The target has a single tryptophan in its entire chain, and it lies in the site explored here. Around it are tyrosines, small helix residues and several positively charged arginines. The target is a DUF2087 domain-containing protein from Alphaproteobacteria, shown here as a sequence that may be one domain of it.

Target sequence: MLGMQDKTIDNALLALRKQIIRAGGKGLNHVEVLLRQRGVDMPRVMPPKRQDAAKRGHMRLLVLEALIDGPKPLTGIAEYVSARRPEIDYSVAYTRCGQCLAKLRNAGRVRREGRMWRNRR

That tryptophan is W117, on a strand beside R112 and M116. R115 sits in the adjoining loop, while L74, Y90, Y94, Q99, A102 and R105 lie on nearby helices.

The binder is an antibody Fv, a heavy and a light variable domain. H: marks its heavy chain and L: its light chain; residues without a prefix belong to the target. Numbering runs sequentially along each chain, not by an antibody scheme.

Starting binder: VH: EVQLVESGAEVKKPGASVKVSCKASGYTFTSYAMHWVRQAPGQRLEWMGWIKPKSGKTKYSQKFQDRVTITRDTSASTAYMELSSLRSEDTAIYYCARALPQIKSDSSGSSNNELAYWGQGTLVTVSS VL: QSALTQPASVSGSPGQSITISCTGTSSGNDYVPPVSWFQQHPGKAPKLMLYDDSKRPSGVSSRFSGSKSGNTASLTISGLQAEDEADYYCSSEGPHEAVVFGGGTKLTVL

Here is the predicted structure of the unmutated complex.
């Protein structure tokens, strides 16, 4: 019973650590301190093969996430993404979101009605 | 029928201010952003800004943001554009414009540039 | 999109087709936000001819058509007529819900 609960906590901290390392977010030191205090071995997390390629893939997920609660214009999607990727300038996020939406539309994953984008789901 | 009627032509001296009005009719004034666009003689169209009349929220072109103020009076269905510290280069025709009906969406995040409805234009001449 | 580039002028004879381009200055990737096109005769307010890249408002002749490929939008006027002589502007969205106009293209009908 106790070992199962400890394993769940340790796995959650390791998953959060991996997420922070791959996305470049803050809080890595705090998570690693907690893992060290718990005696958990910390595996090497491979950095993204190419920073731009990994961030574009993560951005694709954020763009789709932005549309879960309804349609948004490109500016609204870019604001959603910028809030979650503060290391990317808004103007860069805006351009990348637009390019991402065009690819998702061509793949049949989203559609544009006027200036609003929506999930095809 | 949507109509946008602007105030009359104005002659101003450098350093003065001008306030152009745009009275809207034929639609629910608070449901659509109102844009302001100017055109100096022989020059391109220049977007100046928009206002969302329900909230009063504005967005200004970087070129004009230090000198332009866009306001509205919802009870009069009228938008206003005030340009301060006038220079001779501000001699232009000033238009108000409204977009086509939008597909229903989150009104807080949308401004449409499909400007189908235009005022007749207001000539502002700035001369010493 | 902080800038839209149009040719300064184009010309054609009555009955011909002409095309006016509108190119964004963003990267070479395949995206420019939806484009509107305006016709403006001297002394008149602009008239919306196309929106959403290719849609015509009610009352606009089918001689006017639009397309977009990659970073370039195009306005095509078929069966050119003398009254088509005017200035033509493209427009699109910029960051922060700003509006961007192209520099305009003067169409002369010879």
């Amino acid at each position: 019973m106790l070992g199962m609960q400890d394993k769940t906590i340790d796995n959650a901290l390791l998953a959060l650590r991996k997420q922070i390392i791959r996305a470049g977010g803050k809080g890595l030191n705090h998570v690693e301190v907690l893992l060290r205090q718990r005696g958990v071995d910390m595996p090497r997390v491979m950095p993204p093969k190419r920073q731009d390629a990994a961030k574009r893939g993560h951005m694709r997920l954020l763009v789709l996430e932005a549309l879960i609660d309804g349609p948004k214009p490109l500016t609204g999607i870019a604001e959603y993404v910028s809030a979650r990727r503060p290391e990317i300038d808004y103007s860069v996020a805006y351009t990348r979101c637009g390019q991402c939406l065009a690819k998702l539309r061509n793949a049949g994953r989203v559609r544009r009605e006027g200036r609003m984008w929506r999930n095809r789901r | 029928e949507v109509q946008l009627v602007e105030s009359g032509a104005e002659v101003k001296k450098p350093g003065a201010s001008v306030k152009v009005s745009c009275k809207a009719s034929g639609y629910t004034f608070t449901s659509y952003a109102m844009h302001w666009v100017r055109q100096a003689p022989g020059q391109r169209l220049e977007w100046m800004g928009w206002i969302k009349p329900k909230s009063g929220k504005t967005k200004y072109s970087q070129k004009f943001q230090d000198r332009v103020t866009i306001t509205r009076d919802t009870s009069a269905s009228t938008a206003y554009m005030e340009l301060s510290s006038l220079r001779s280069e501000d001699t232009a025709i000033y238009y108000c414009a409204r977009a086509l009906p939008q597909i229903k969406s989150d009104s807080s995040g949308s401004s449409n540039n499909e400007l189908a409805y235009w005022g007749q234009g207001t000539l502002v001449t700035v001369s010493s | 999109q902080s800038a839209l580039t149009q040719p300064a002028s184009v010309s054609g004879s009555p009955g011909q087709s002409i095309t006016i381009s509108c190119t964004g200055t963003s990267s070479g990737n395949d995206y420019v936000p939806p484009v509107s096109w305006f016709q403006q005769h001297p002394g008149k307010a602009p008239k919306l001819m196309l929106y959403d890249d290719s849609k015509r408002p009610s009352g606009v002749s089918s001689r006017f058509s639009g397309s977009k490929s990659g970073n370039t939008a195009s306005l095509t006027i078929s069966g050119l007529q003398a009254e088509d002589e005017a200035d033509y502007y493209c427009s699109s969205e910029g960051p922060h819900e700003a509006v961007v106009f192209g520099g305009g293209t003067k169409l002369t009908v010879l």

Every effect described below rests on how a structure prediction model scores the interface, so structures and outcomes alike are computed, not measured. The model settles on no reliable pose for the starting binder, so its contacts are unknown. Each step mutates the current lead, and a change is kept only if the prediction improves.

## Step 1: H:G109N and L:G28D

What happens when two glycines gain polar side chains, H:G109N in the third heavy-chain loop (CDR-H3) and L:G28D in the first light-chain loop (CDR-L1)? With no reliable starting pose, nobody can say what either glycine touches.

Predicted binding is weaker, and the starting binder remains the current lead. The new pose is no more trustworthy than the old one, so no contact explains the drop, and the two mutations cannot be told apart.

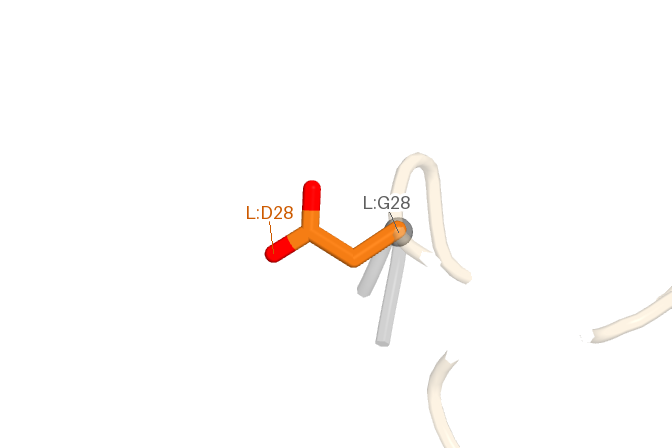
Close-up of L:G28D, with the old binder laid onto the new pose: the old side chain is gray and the new one orange; target residues are blue in these close-ups, but none is close enough to be drawn here. Throughout, dashed lines are the polar contacts of just the one model drawn; a bond that most other predictions lack is treated as absent in the text.

## Step 2: H:I103A and L:P95S

Can the binder afford to lose bulk and rigidity? H:I103A trims a greasy side chain in CDR-H3, and L:P95S replaces a stiff proline in CDR-L3, the third light-chain loop. The old contacts are still unknown.

The model expects weaker binding, and the lead is unchanged. Again there is no dependable pose, so the result can't be assigned to either mutation or traced to a contact.

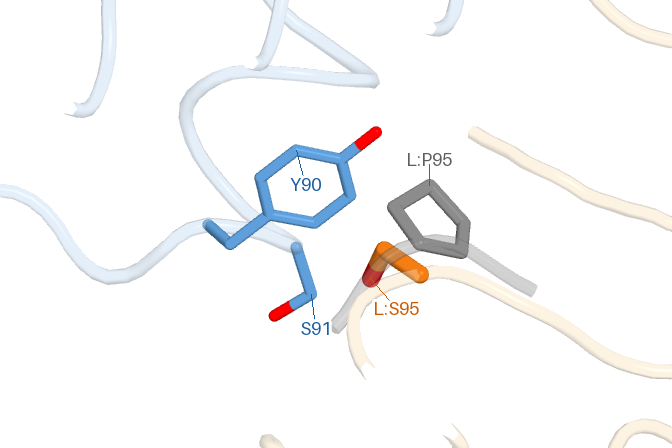
Close-up of L:P95S, with the old binder laid onto the new pose, near target residues Y90 and S91.

## Step 3: H:G109N and L:P33T

H:G109N returns, this time beside L:P33T, which swaps a CDR-L1 proline for a small polar threonine. Does the new partner matter? Neither old residue has a known contact.

Predicted binding is far stronger, and both mutations enter the current lead. The model now offers a usable pose, in which L:T33 lightly touches L74, Y94 and R112, while H:N109 has no lasting contact with the target. Threonine is less rigid than proline, which may help the loop settle, but that is an inference. H:G109N was also present in step 1, so it does not guarantee a gain, yet neither mutation has been tested alone.

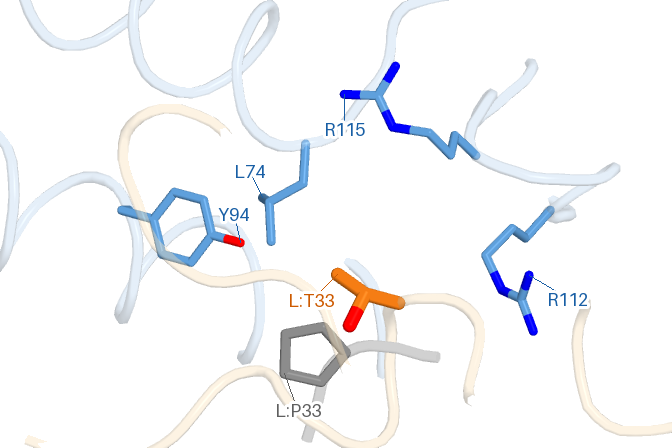
Close-up of L:P33T near target residues L74, Y94, R112 and R115.

## Step 4: L:G28D and L:E97N

In the current lead, L:G28 makes no lasting contact, while L:E97, in CDR-L3, forms a salt bridge with R115. What if L:G28D adds a negative charge in one loop and L:E97N removes one from the other?

Predicted binding is weaker, so neither mutation is kept. L:N97 still hydrogen-bonds to R115, but asparagine is neutral and cannot form a salt bridge, a likely part of the cost. Elsewhere, L:D30 gains a salt bridge with R105 and H:N112 a contact with R115, while L:N29 leaves Y94. The blame can't be divided between the two mutations.

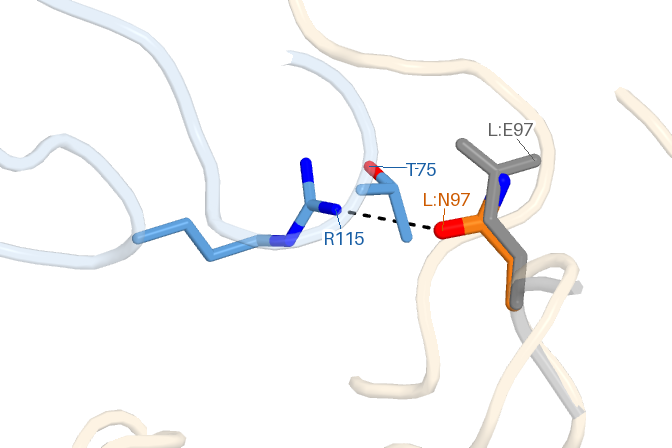
Close-up of L:E97N, with the old binder laid onto the new pose, near target residues T75 and R115.

## Step 5: L:G28D and L:D30E

Would a longer acid reach the target better? L:D30E lengthens a CDR-L1 side chain by one carbon while keeping its charge, and L:G28D comes along again. In the current lead, neither position holds a steady contact.

The prediction is much weaker binding, and the lead stands. Oddly, L:E30 looks busy: it forms a salt bridge with R105, hydrogen-bonds to N106 and rests against A102, while L:D28 grazes Q99. These contacts do not explain the large drop. A fuller contact list is no promise of a better predicted interface.

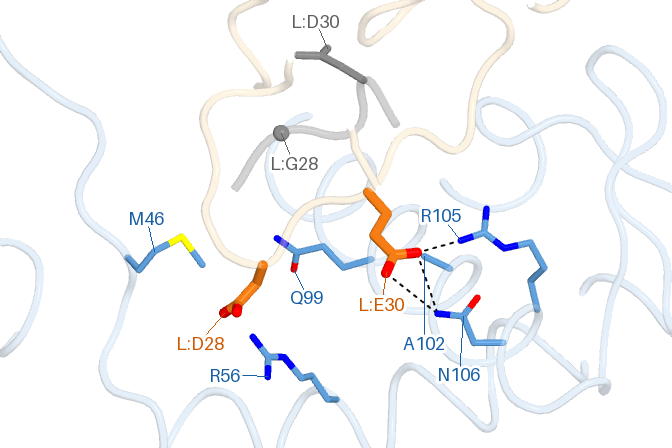
Close-up of L:G28D and L:D30E, with the old binder laid onto the new pose, near target residues Q99, A102, R105 and N106.

## Step 6: H:S111I and L:E97N

L:E97N gets another trial, now with H:S111I, which puts a greasy side chain in CDR-H3. The serine touches nothing steadily; L:E97 still has its salt bridge with R115. Does the new company change the result?

Predicted binding is again weaker, and the current lead survives. L:N97 turns from R115 to T75, hydrogen-bonding to it and packing against it. The backbone of H:I111 hydrogen-bonds to R115, but L:V32 loses its backbone hydrogen bond to W117 and L:P34 its contact with R112. Losing the charge pair with R115 is a plausible cost, though the two mutations remain entangled.

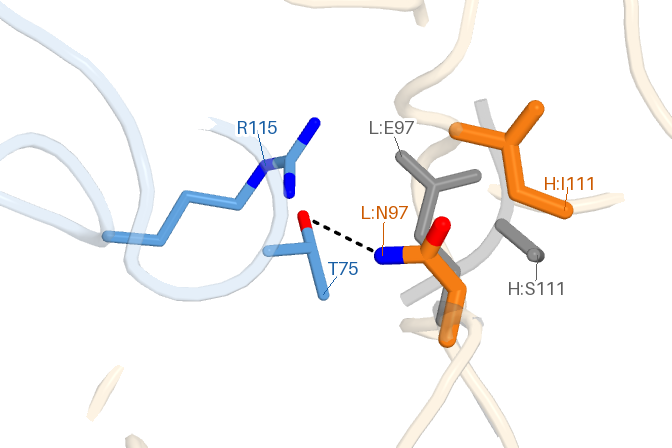
Close-up of L:E97N and H:S111I near target residues T75 and R115.

## Step 7: L:G28D

What does L:G28D do by itself? The glycine in the current lead makes no steady contact.

It weakens predicted binding, so glycine stays. L:D28 now packs against Q99, while neighboring L:N29 gives up its contact with Y94. The contacts offer no clear reason for the loss, but this step does show the mutation to be unfavorable without a partner.

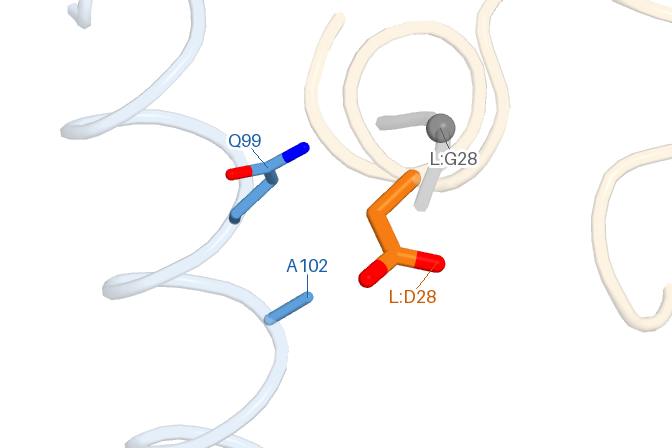
Close-up of L:G28D near target residues Q99 and A102.

## Step 8: L:Y31L

L:Y31, in CDR-L1, packs its aromatic ring against A102. Is that ring worth keeping, or can L:Y31L replace it with a smaller, purely greasy side chain?

Predicted binding is stronger, and L:Y31L joins H:G109N and L:P33T in the current lead. L:L31 itself has no steady contact. Instead, L:D30 packs on A102 and forms a salt bridge with R105, and L:N29 moves from Y94 to Q99. L:V32 loses its backbone hydrogen bond to W117. Perhaps removing the bulky ring gives the neighboring aspartate room to meet an arginine of opposite charge.

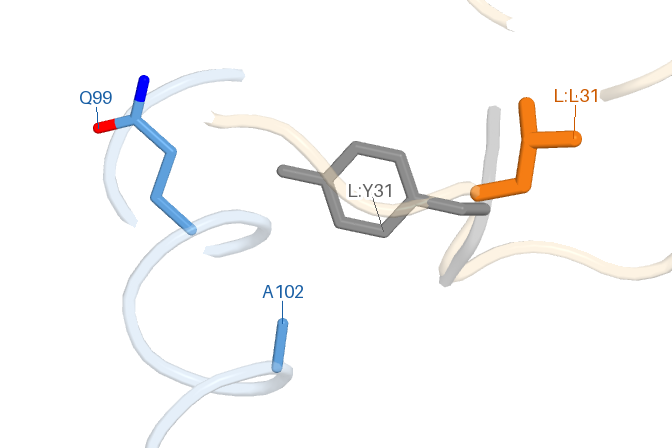
Close-up of L:Y31L near target residues Q99 and A102.

## Step 9: L:E97I

How much does the acid at L:E97 matter when nothing else changes? L:E97I replaces the partner of R115 with an uncharged, greasy side chain.

A great deal, it seems: predicted binding is far weaker, and glutamate stays. L:I97 has no steady contact with the target. Isoleucine cannot pair with a positive charge, so losing the salt bridge is the likely reason.

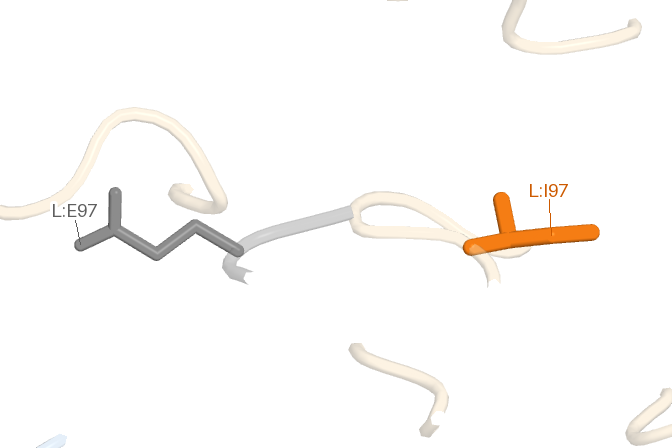
Close-up of L:E97I, with the old binder laid onto the new pose; no target residue is close enough to be drawn.

## Step 10: L:N29D and L:H96F

L:N29 hydrogen-bonds to Q99 and packs on it, while L:H96, in CDR-L3, packs on Y90. Can L:N29D bring in a charge, and L:H96F a greasier ring, without disturbing the interface?

The model foresees much weaker binding, and neither mutation is retained. L:D29 still packs on Q99 but loses the hydrogen bond; L:F96 still packs on Y90. The lost bond may contribute, but it hardly accounts for so large a fall, and the pair can't be separated.

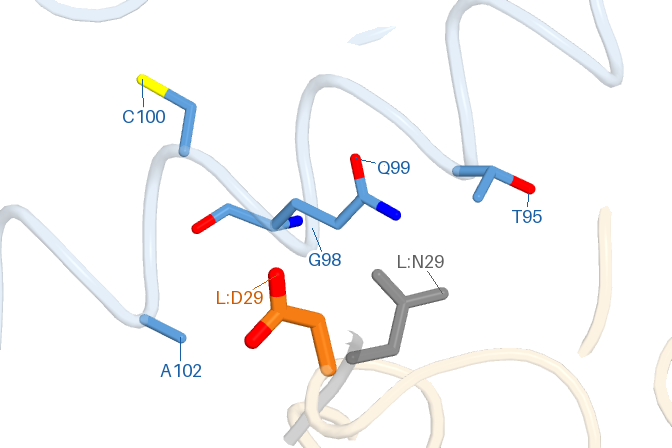
Close-up of L:N29D near target residues T95, G98, Q99 and A102.

## Step 11: H:S108G and L:G94E

H:S108, in CDR-H3, only grazes R115 and M116. L:G94, in CDR-L3, uses its backbone to hydrogen-bond to Y94. What follows if H:S108G strips one side chain away and L:G94E adds a large, charged one?

Predicted binding is far weaker, and the lead holds. The model no longer finds a reliable pose, so the new contacts can't be read. Crowding from the added glutamate is one possible cause, but the serine's loss is mixed in with it.

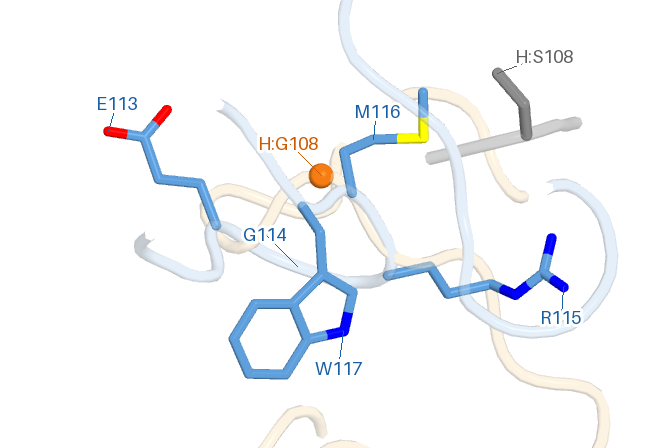
Close-up of H:S108G, with the variant laid onto the earlier design's pose, near target residues G114, R115, M116 and W117.

## Step 12: L:P95L

L:P95 packs on Y90 and Y94. Leucine is also greasy, and larger, so does L:P95L fill the space better?

No: predicted binding drops sharply, and proline stays. L:L95 keeps both tyrosines and even adds S91, but CDR-L1 suffers. L:N29 loses its packing on Q99, L:D30 its salt bridge with R105, and L:V32 its backbone hydrogen bond to R112. Leucine's greater flexibility may disturb how the loops sit together.

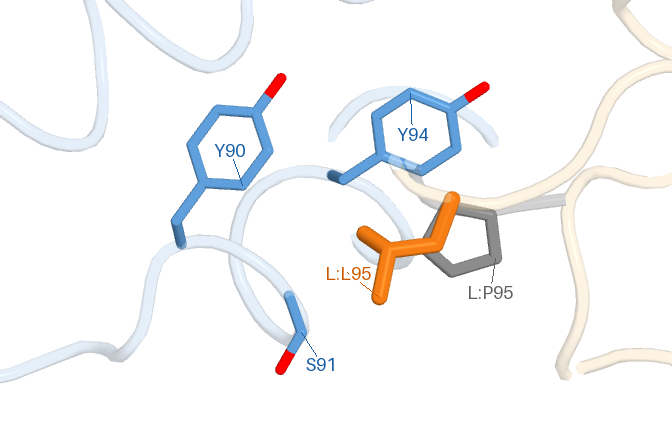
Close-up of L:P95L near target residues Y90, S91 and Y94.

## Step 13: L:V32I

L:V32 packs among G98, A102 and W117, and its backbone hydrogen-bonds to R112. Is there room for the extra carbon of L:V32I?

Predicted binding is essentially unchanged, so valine is kept. L:I32 repeats every one of those contacts, and the backbone of H:S108 gains a hydrogen bond to R115. The two side chains are similarly greasy, which fits the near tie.

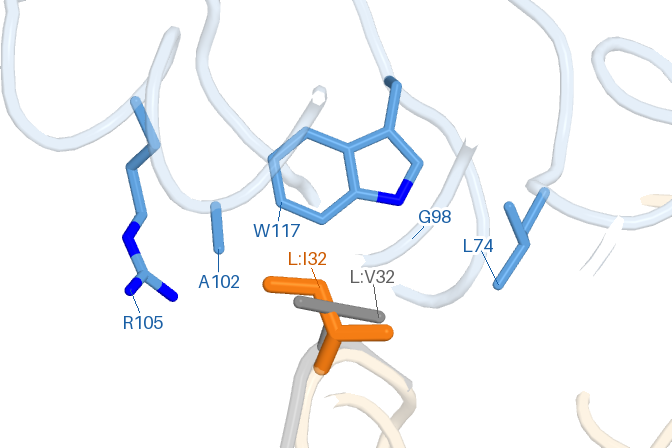
Close-up of L:V32I near target residues G98, A102 and W117.

## Step 14: H:A116E and L:G94I

Position L:94 is tested again, with L:G94I adding greasy bulk where the glycine's backbone hydrogen-bonds to Y94. H:A116E puts an acid in CDR-H3, where the alanine has no steady contact. Can the interface take both?

Predicted binding is much weaker, and the current lead stays. L:I94 only brushes Y94, and the backbone hydrogen bonds from L:G94 and L:E93 to that tyrosine are gone. H:E116 finds no steady contact, though H:S108 gains a backbone hydrogen bond to R115. Bulk at L:94 may push the loop off Y94, but H:A116E cannot be cleared.

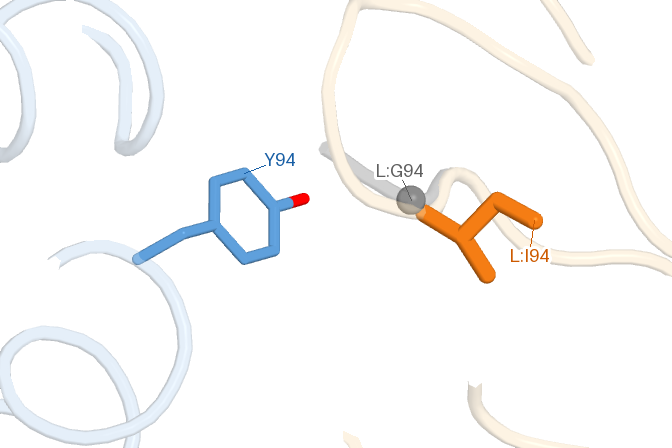
Close-up of L:G94I near target residue Y94.

## The design after the last step

The overall best is the lead from step 8, carrying H:G109N, L:P33T and L:Y31L. Its predicted binding is far stronger than the start's, with moderate confidence in the modelled interface.

Final design: VH: EVQLVESGAEVKKPGASVKVSCKASGYTFTSYAMHWVRQAPGQRLEWMGWIKPKSGKTKYSQKFQDRVTITRDTSASTAYMELSSLRSEDTAIYYCARALPQIKSDSSNSSNNELAYWGQGTLVTVSS VL: QSALTQPASVSGSPGQSITISCTGTSSGNDLVTPVSWFQQHPGKAPKLMLYDDSKRPSGVSSRFSGSKSGNTASLTISGLQAEDEADYYCSSEGPHEAVVFGGGTKLTVL

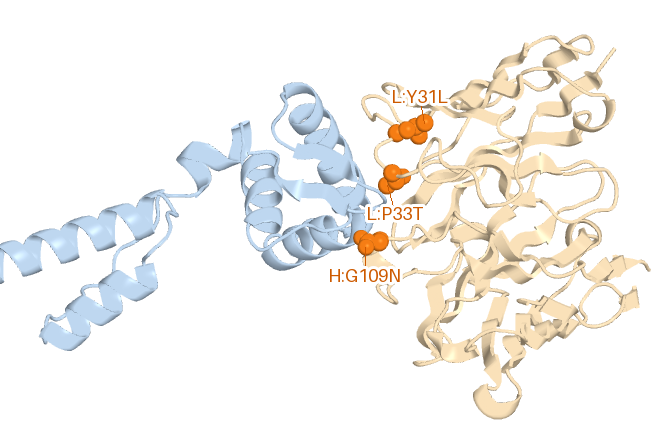
The whole final complex, with the target pale blue, the binder pale orange and the side chains that differ from the start shown as orange spheres.

## What this target wants from a binder

The modelled interface rests on the light chain, and the predictions favor acids facing the target's arginines. L:E97 pairs with R115, and isoleucine there is costly by itself; asparagine fares poorly too, though only in company. L:E93 also pairs with R115, L:D30 with R105, and L:D52 and L:D53 with R112. L:D30E is disfavored alongside L:G28D, so charge alone is not enough.

Near Y90 and Y94, the predictions favor a compact, rigid L:P95. Leucine fails there alone, and serine did no better in a pair. Glycine looks best at L:94, since both larger replacements coincide with large losses, each beside a heavy-chain mutation. Beside W117, a medium-sized greasy residue suits L:32, whether valine or isoleucine.

In CDR-L1, the predictions favor leucine over tyrosine at L:31 and glycine over aspartate at L:28. They also favor threonine at L:33 together with asparagine at H:109, a pair never separated. It seems wise to keep L:N29 by Q99, though its replacement was tested only with L:H96F. What to avoid, then, is losing the acid at L:97, adding bulk at L:94, loosening L:95, or trusting new contacts as proof of improvement.